# Side-chain variants of a minibinder against a Ralstonia lytic transglycosylase domain-containing protein

Target sequence, possibly a single domain of the protein: MTNLTPGQKTVVEKIVLTGLQIGASTEVIEAAVNIANAESAFNSTAQNSNTSAYGLFQYINGTWSSAWQSFQNKNPGDPLATLSTSDARSNVDAQIRIMYADLEKWHSGYDDGQIALSVLCKRIRS

Starting minibinder, 70 residues: MIALPKPIRKILRYALKNFRLFIRNEDLEEDYIEIFVSVARKFLKEFGYSDVSDEELEEFFKENFEKYRR

The predicted pose of the binder on its target:
Amino acid sequence: MTNLTPGQKTVVEKIVLTGLQIGASTEVIEAAVNIANAESAFNSTAQNSNTSAYGLFQYINGTWSSAWQSFQNKNPGDPLATLSTSDARSNVDAQIRIMYADLEKWHSGYDDGQIALSVLCKRIRS
Amino acid sequence: MIALPKPIRKILRYALKNFRLFIRNEDLEEDYIEIFVSVARKFLKEFGYSDVSDEELEEFFKENFEKYRR
Repeated sequence: MTNLTPGQKTVVEKIVLTGLQIGASTEVIEAAVNIANAESAFNSTAQNSNTSAYGLFQYINGTWSSAWQSFQNKNPGDPLATLSTSDARSNVDAQIRIMYADLEKWHSGYDDGQIALSVLCKRIRS
Repeated sequence: MIALPKPIRKILRYALKNFRLFIRNEDLEEDYIEIFVSVARKFLKEFGYSDVSDEELEEFFKENFEKYRR
């Protein structure tokens, strides 16, 4: 792939911005971008013709359902958590949040000393 | 030309940690510069810094990314 389409650029932007907002480390954000590229070429509606794999990160039905229920249980106040399992599956932001939840499990998630966005705002304004 | 205020540089340095690995792919450098300018602008808006031009952001990232490509 020599150039990204406008749609692909939008997806990459969402992945990077979300990672920064939740305080993901550089390595985790790069992993999320690389996985989305490898799995779907940044296509949030990608459907595998032979399996139930769907979306940016190609989660299959059972894996998606389990991950989404876990996200909802851990994040009941999150506006995304109000989405049903099927609605969330087609939602780009939900797809991204699930990838970061999985990556946190695999990488211990965040750099030591990563500053939450709200803390950074206060330091910059002072 | 990269005399951005110190608070803005702190925001951009935070985001820059994520960008330097993307620009190792020279075929996509222009695409990633465009993306990261857009991300930085959204961060700046969240912090109340909406006056930084796209040109200033682009120049900042180009200079910093040349440093990391070497």

The site was largely helical. Binder helix 2 lay along target K9, V12, E13, V16 and L17, combining nonpolar packing with salt bridges. Helix 1 met target L20, I29 and residues near the target's C-terminus, while the loop between these helices reached target E30, V33, T2 and N3.

All structures and outcomes described here were predicted computationally, and none was checked by experiment. Each variant was compared with the working design, the best obtained up to that point. Residues belong to the binder unless labelled as the target's.

## Y32F

Y32F, in helix 2, left predicted affinity about the same and was not kept. The tyrosine had packed against target V12, whereas phenylalanine only grazed target L4 and V12. Packing by L21 and F36 was also lost. The hydroxyl appeared to contribute little overall.

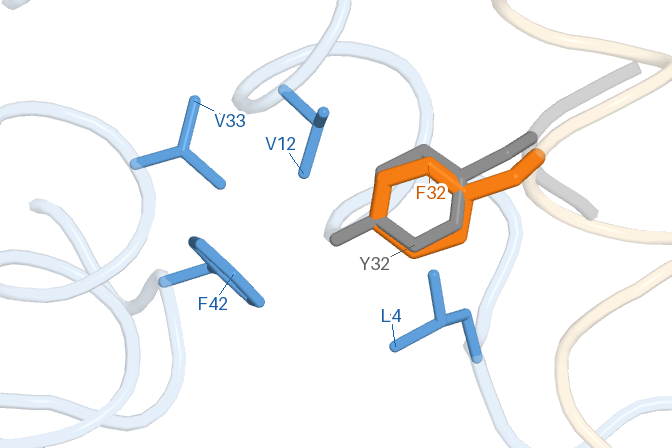
Y32F with target L4, V12, V33 and F42, showing the old side chain in gray, the new in orange and target residues in blue. Each close-up shows one of several predicted models, with close polar atoms joined by dashes; the text follows the consensus of the predictions, so the two can differ.

## F22V

The loop mutation F22V gave neither a predicted gain nor a loss, so F22 stayed. Valine preserved the contact with target V33 and added target V16. Elsewhere, R24 formed a salt bridge with target E30, while F36 left target V16. A smaller hydrophobic side chain seemed adequate here.

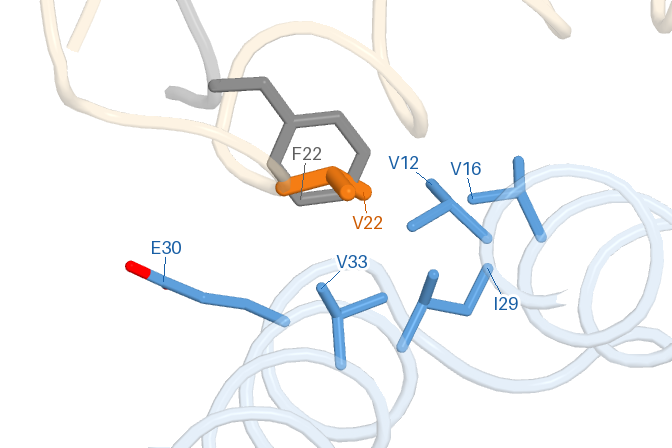
F22V with target V12, V16, I29, E30 and V33.

## Y14K

With Y14K in helix 1, predicted affinity fell, and tyrosine was retained. Y14 had rested against target L20 and L120 and hydrogen-bonded to target Q114. The variant could not be placed reliably on the target. In this arrangement, a flexible, charged lysine was probably a poor substitute for a ring lying against leucines.

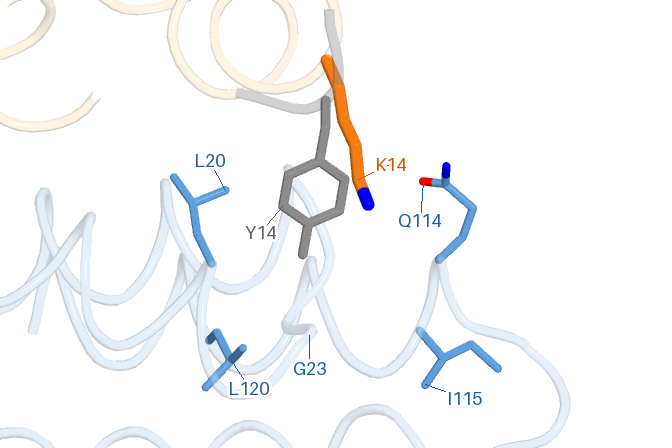
Y14K with target L20, G23, Q114, I115 and L120.

## A15Y and I35T

Together, A15Y and I35T were predicted to destabilize the complex, and both were discarded. A15, in helix 1, had only brushed target L20; I35, in helix 2, had packed against target K9, V12 and E13. No dependable model of the new complex emerged. Tyrosine may have crowded its surroundings, or the smaller, polar threonine may have weakened packing, but their effects could not be separated.

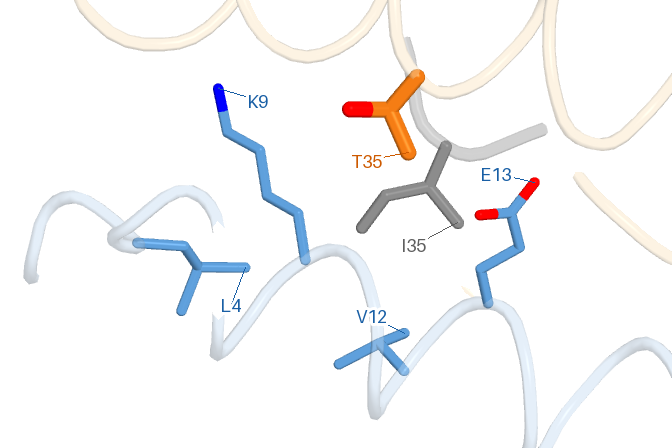
I35T with target L4, K9, V12 and E13.

## N18R

The helix 1 variant N18R was expected to be a weaker binder and was set aside. Asparagine had packed against target I29, whereas the variant's binding geometry was uncertain. A long, charged side chain may have fitted poorly where a compact amide had sat.

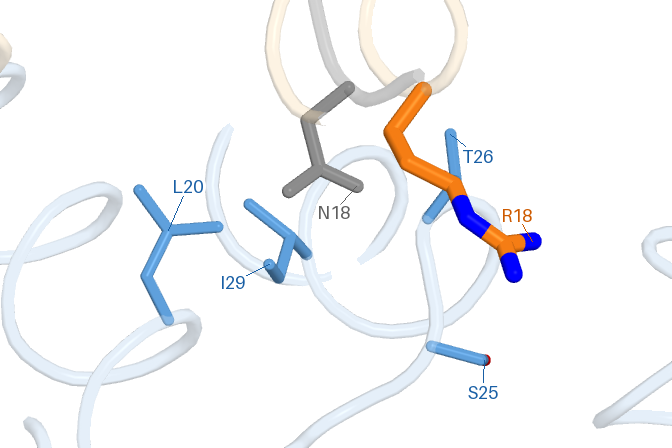
N18R with target L20, S25, T26 and I29.

## E46N

Predicted affinity held steady with E46N in helix 2, and the working design was unchanged. E46 had hydrogen-bonded to target Q21 and, through its backbone, to target R125. The shorter asparagine barely reached target Q21, and F19 replaced F36 against target V16. Those hydrogen bonds seemed dispensable, perhaps because water could satisfy the same groups.

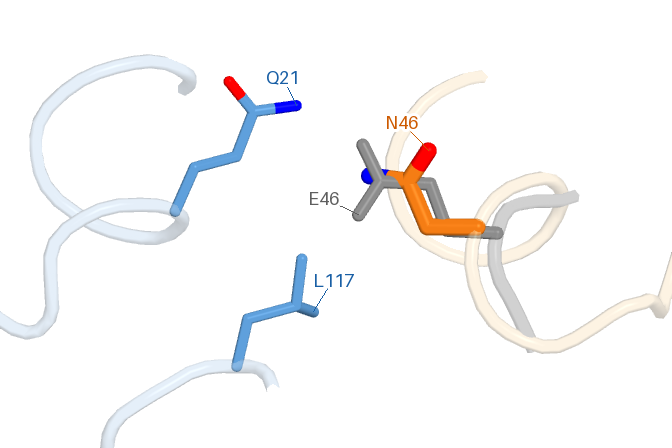
E46N with target Q21 and L117.

## D31G

D31G, early in helix 2, produced a predicted loss and was dropped. Aspartate had formed a salt bridge with target K9 and a hydrogen bond to the backbone of target L4, packing against both. The variant had no well-defined placement. Glycine lacks a side chain and tends to loosen helices, and either property could have contributed.

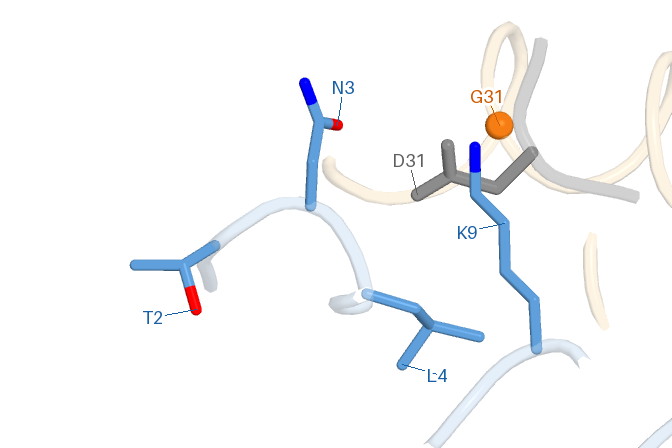
D31G with target T2, N3, L4 and K9.

## D31E

For D31E, predicted affinity was also lower, and D31 remained. Glutamate preserved the charge that had paired with target K9, yet the complex could not be modelled with confidence. Alongside the glycine result, this suggested that charge was insufficient: aspartate's shorter reach probably suited both that lysine and the target backbone.

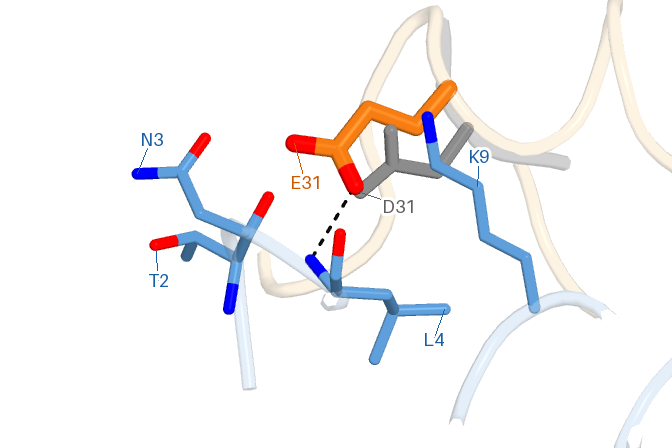
D31E with target T2, N3, L4 and K9.

## S38N

S38N, in helix 2, raised predicted affinity and entered the working design. Serine had hydrogen-bonded to target E13; asparagine kept that bond and also packed against the glutamate. The larger polar side chain plausibly filled the gap better, even though F36 lost contact with target V16.

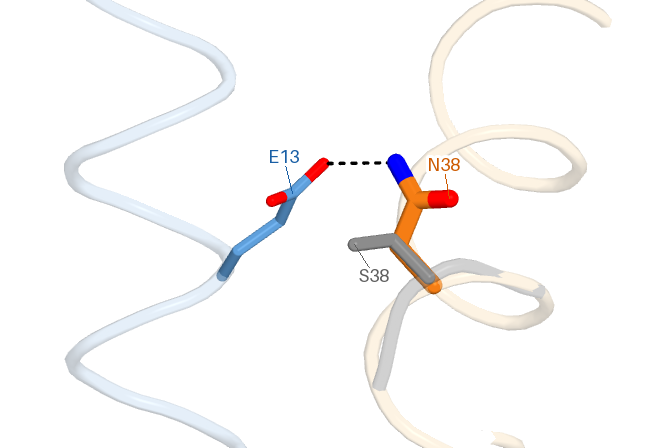
S38N with target E13.

## L28P

The loop mutation L28P made no appreciable difference to predicted affinity and was not adopted. Leucine had lain against target T2 and N3, while proline only skimmed target T2. N18 gained packing with target L20 as D31 lost packing with target L4, so the changes may have offset one another.

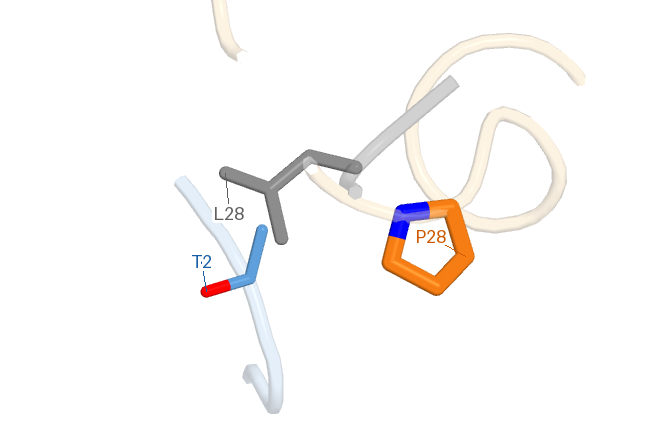
L28P with target T2, the old binder superimposed on the new pose.

## L21F and E26I

The paired loop mutations L21F and E26I gave a predicted gain, and both were carried forward. Leucine had by then made only slight contact with target E30, whereas the broader phenylalanine packed against target T26 and E30. Neither E26 nor I26 touched the target consistently.

The binder also shifted. N18 gained packing with target L20 and I29, D31 lost packing with target L4, and E34 approached the like-charged target E13. Neither mutation could be credited individually.

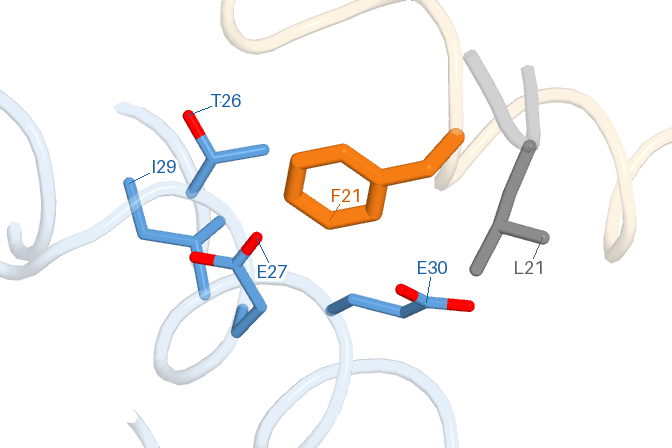
L21F with target T26, E27, I29 and E30, the old binder superimposed on the new pose.

## Y14K revisited

Introduced into this working design, Y14K left predicted affinity essentially unchanged and was not kept. Tyrosine had packed against target L20 and hydrogen-bonded to its backbone; lysine merely grazed it, and N18, F21 and F22 each lost some packing. Y14 had already stopped engaging target Q114 and L120, which might explain why its replacement mattered less than before.

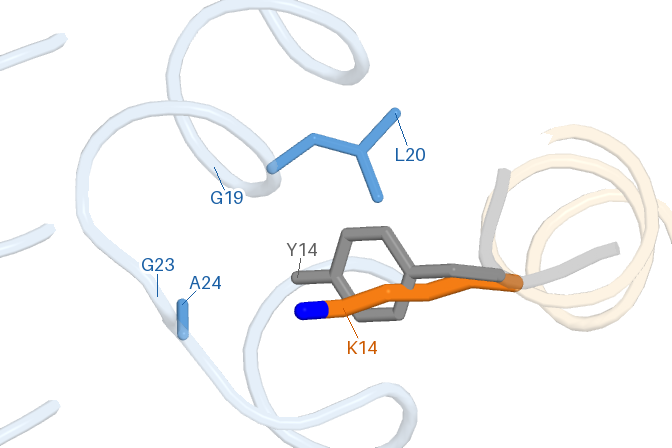
Y14K with target G19, L20, G23 and A24.

## I11A

I11A, in helix 1, caused a large predicted loss and was rejected. Although I11 had initially packed against target I124, it had no persistent target contact by this stage, and the variant could not be positioned reliably. Contacts did not explain the result. The isoleucine may have supported the binder's own fold.

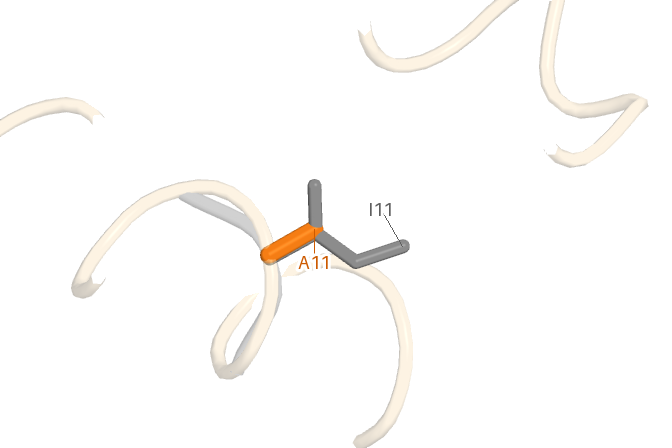
I11A, with the variant superimposed on the earlier design's pose and no target residue near enough to draw.

## D27A

The loop mutation D27A was predicted to stabilize the complex and was retained. Aspartate had made no lasting contact, but alanine packed against target L4. I26 also reached target F42 and F22 met target E30, while F21 left target T26. Removing the charge probably helped the loop settle against nonpolar target side chains.

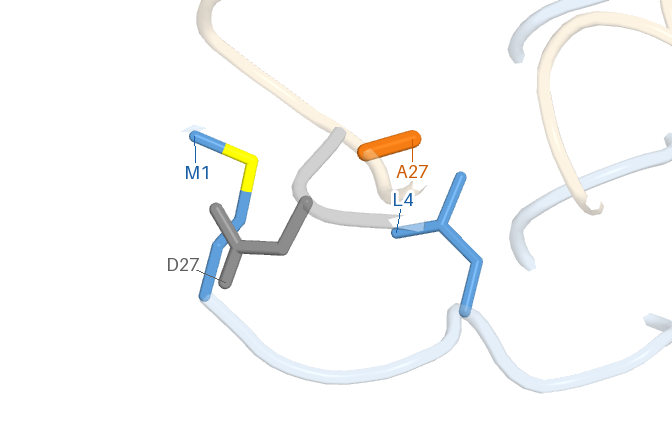
D27A with target M1 and L4, the old binder superimposed on the new pose.

## L28P revisited

When L28P was made next to A27, predicted affinity rose, and proline joined the working design. Leucine had packed against target M1, T2 and N3; proline kept target M1 and N3. D31 gained a hydrogen bond to target N3, although F19 and F22 lost contact with target V16. Proline restricts the backbone, and its earlier neutral result suggested that this helped only once the surrounding loop had changed.

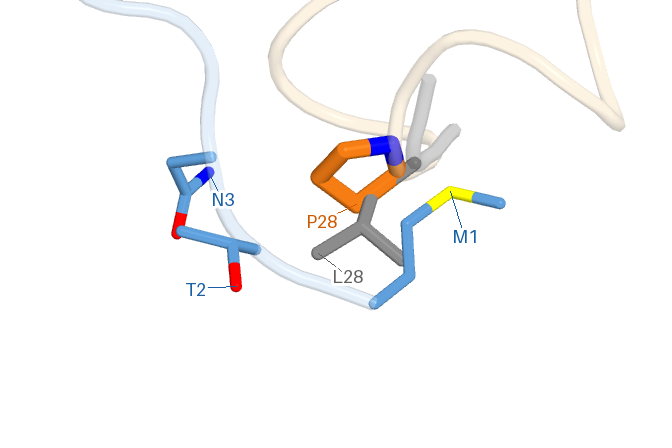
L28P with target M1, T2 and N3.

## I11A and R70Q

Combining I11A with the C-terminal R70Q lowered predicted affinity, so neither was kept. Glutamine lost arginine's salt bridge with target E27. A11 lightly touched target I124, whereas I11 had lacked a stable contact. N18 lost its packing with target L20 and its bond to the backbone of target T26, and Y14 switched its hydrogen bond from the backbone of target L20 to that of target A24. Given its earlier result, I11A could have sufficed for the loss, leaving the salt bridge's value unresolved.

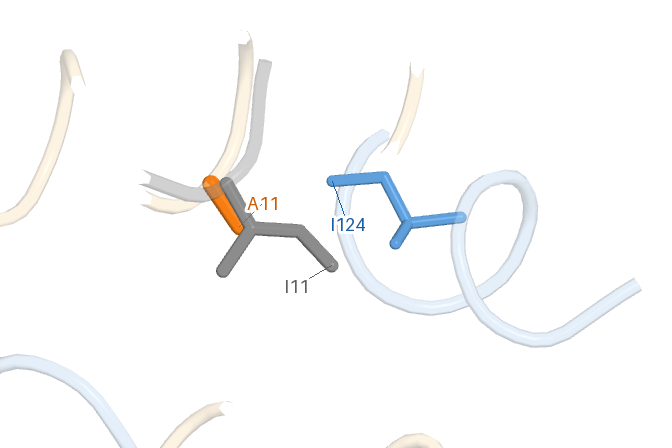
I11A with target I124, the old binder superimposed on the new pose.

## N18M

N18M was expected to yield a weaker binder, and asparagine stayed. Methionine preserved packing with target L20, T26 and I29 but lost the hydrogen bonds to target T26 and its backbone. Y14 also lost its bond to the backbone of target L20, and F43 its contact with target Q21. Together with N18R, this suggested that the position suited a short, neutral, polar side chain.

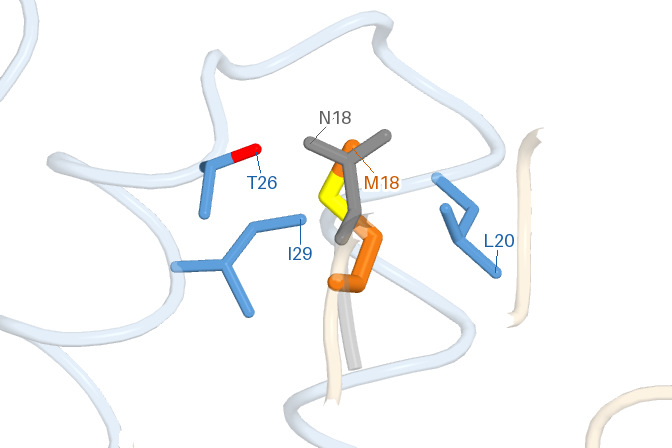
N18M with target L20, T26 and I29, the old binder superimposed on the new pose.

## Final design and target preferences

Best design overall: MIALPKPIRKILRYALKNFRFFIRNIAPEEDYIEIFVNVARKFLKEFGYSDVSDEELEEFFKENFEKYRR

This design carried L21F, E26I, D27A, L28P and S38N, and its predicted affinity was far higher than that of the starting design. Its interface was modelled with confidence.

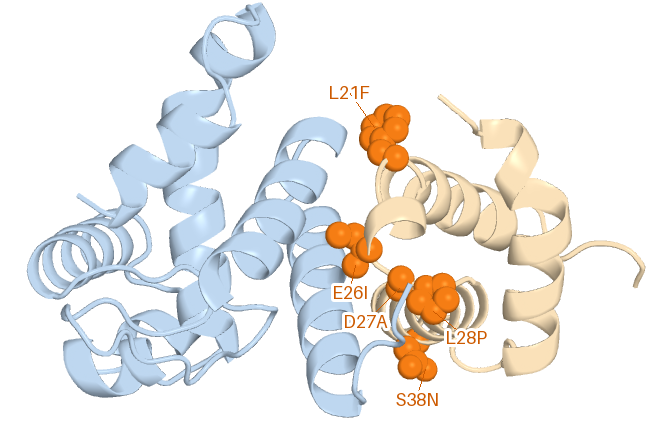
The whole final complex, with the target pale blue, the binder pale orange and side chains differing from the start as orange spheres.

The predictions favored a hydrophobic face on helix 2, with I35, V39 and F43 covering target V12, V16, L17 and L20, although none of these binder positions was mutated alone. Around that face they favored compact polar side chains: D31 for target N3, K9 and the backbone of target L4, N38 for target E13, and N18 for target T26. In the loop, the preferred combination was nonpolar, with F22 and I26 against target V33, I26 also reaching target F42, and A27 and P28 beside the target's N-terminus.

The predictions argued against removing or lengthening the D31 side chain, placing arginine or methionine at position 18, combining A15Y with I35T, and trimming I11 to alanine even when it lacked target contacts. Y32F, F22V and E46N were tolerated in the starting design, whereas the predicted benefit of tyrosine at position 14 and proline at position 28 depended on the rest of the binder.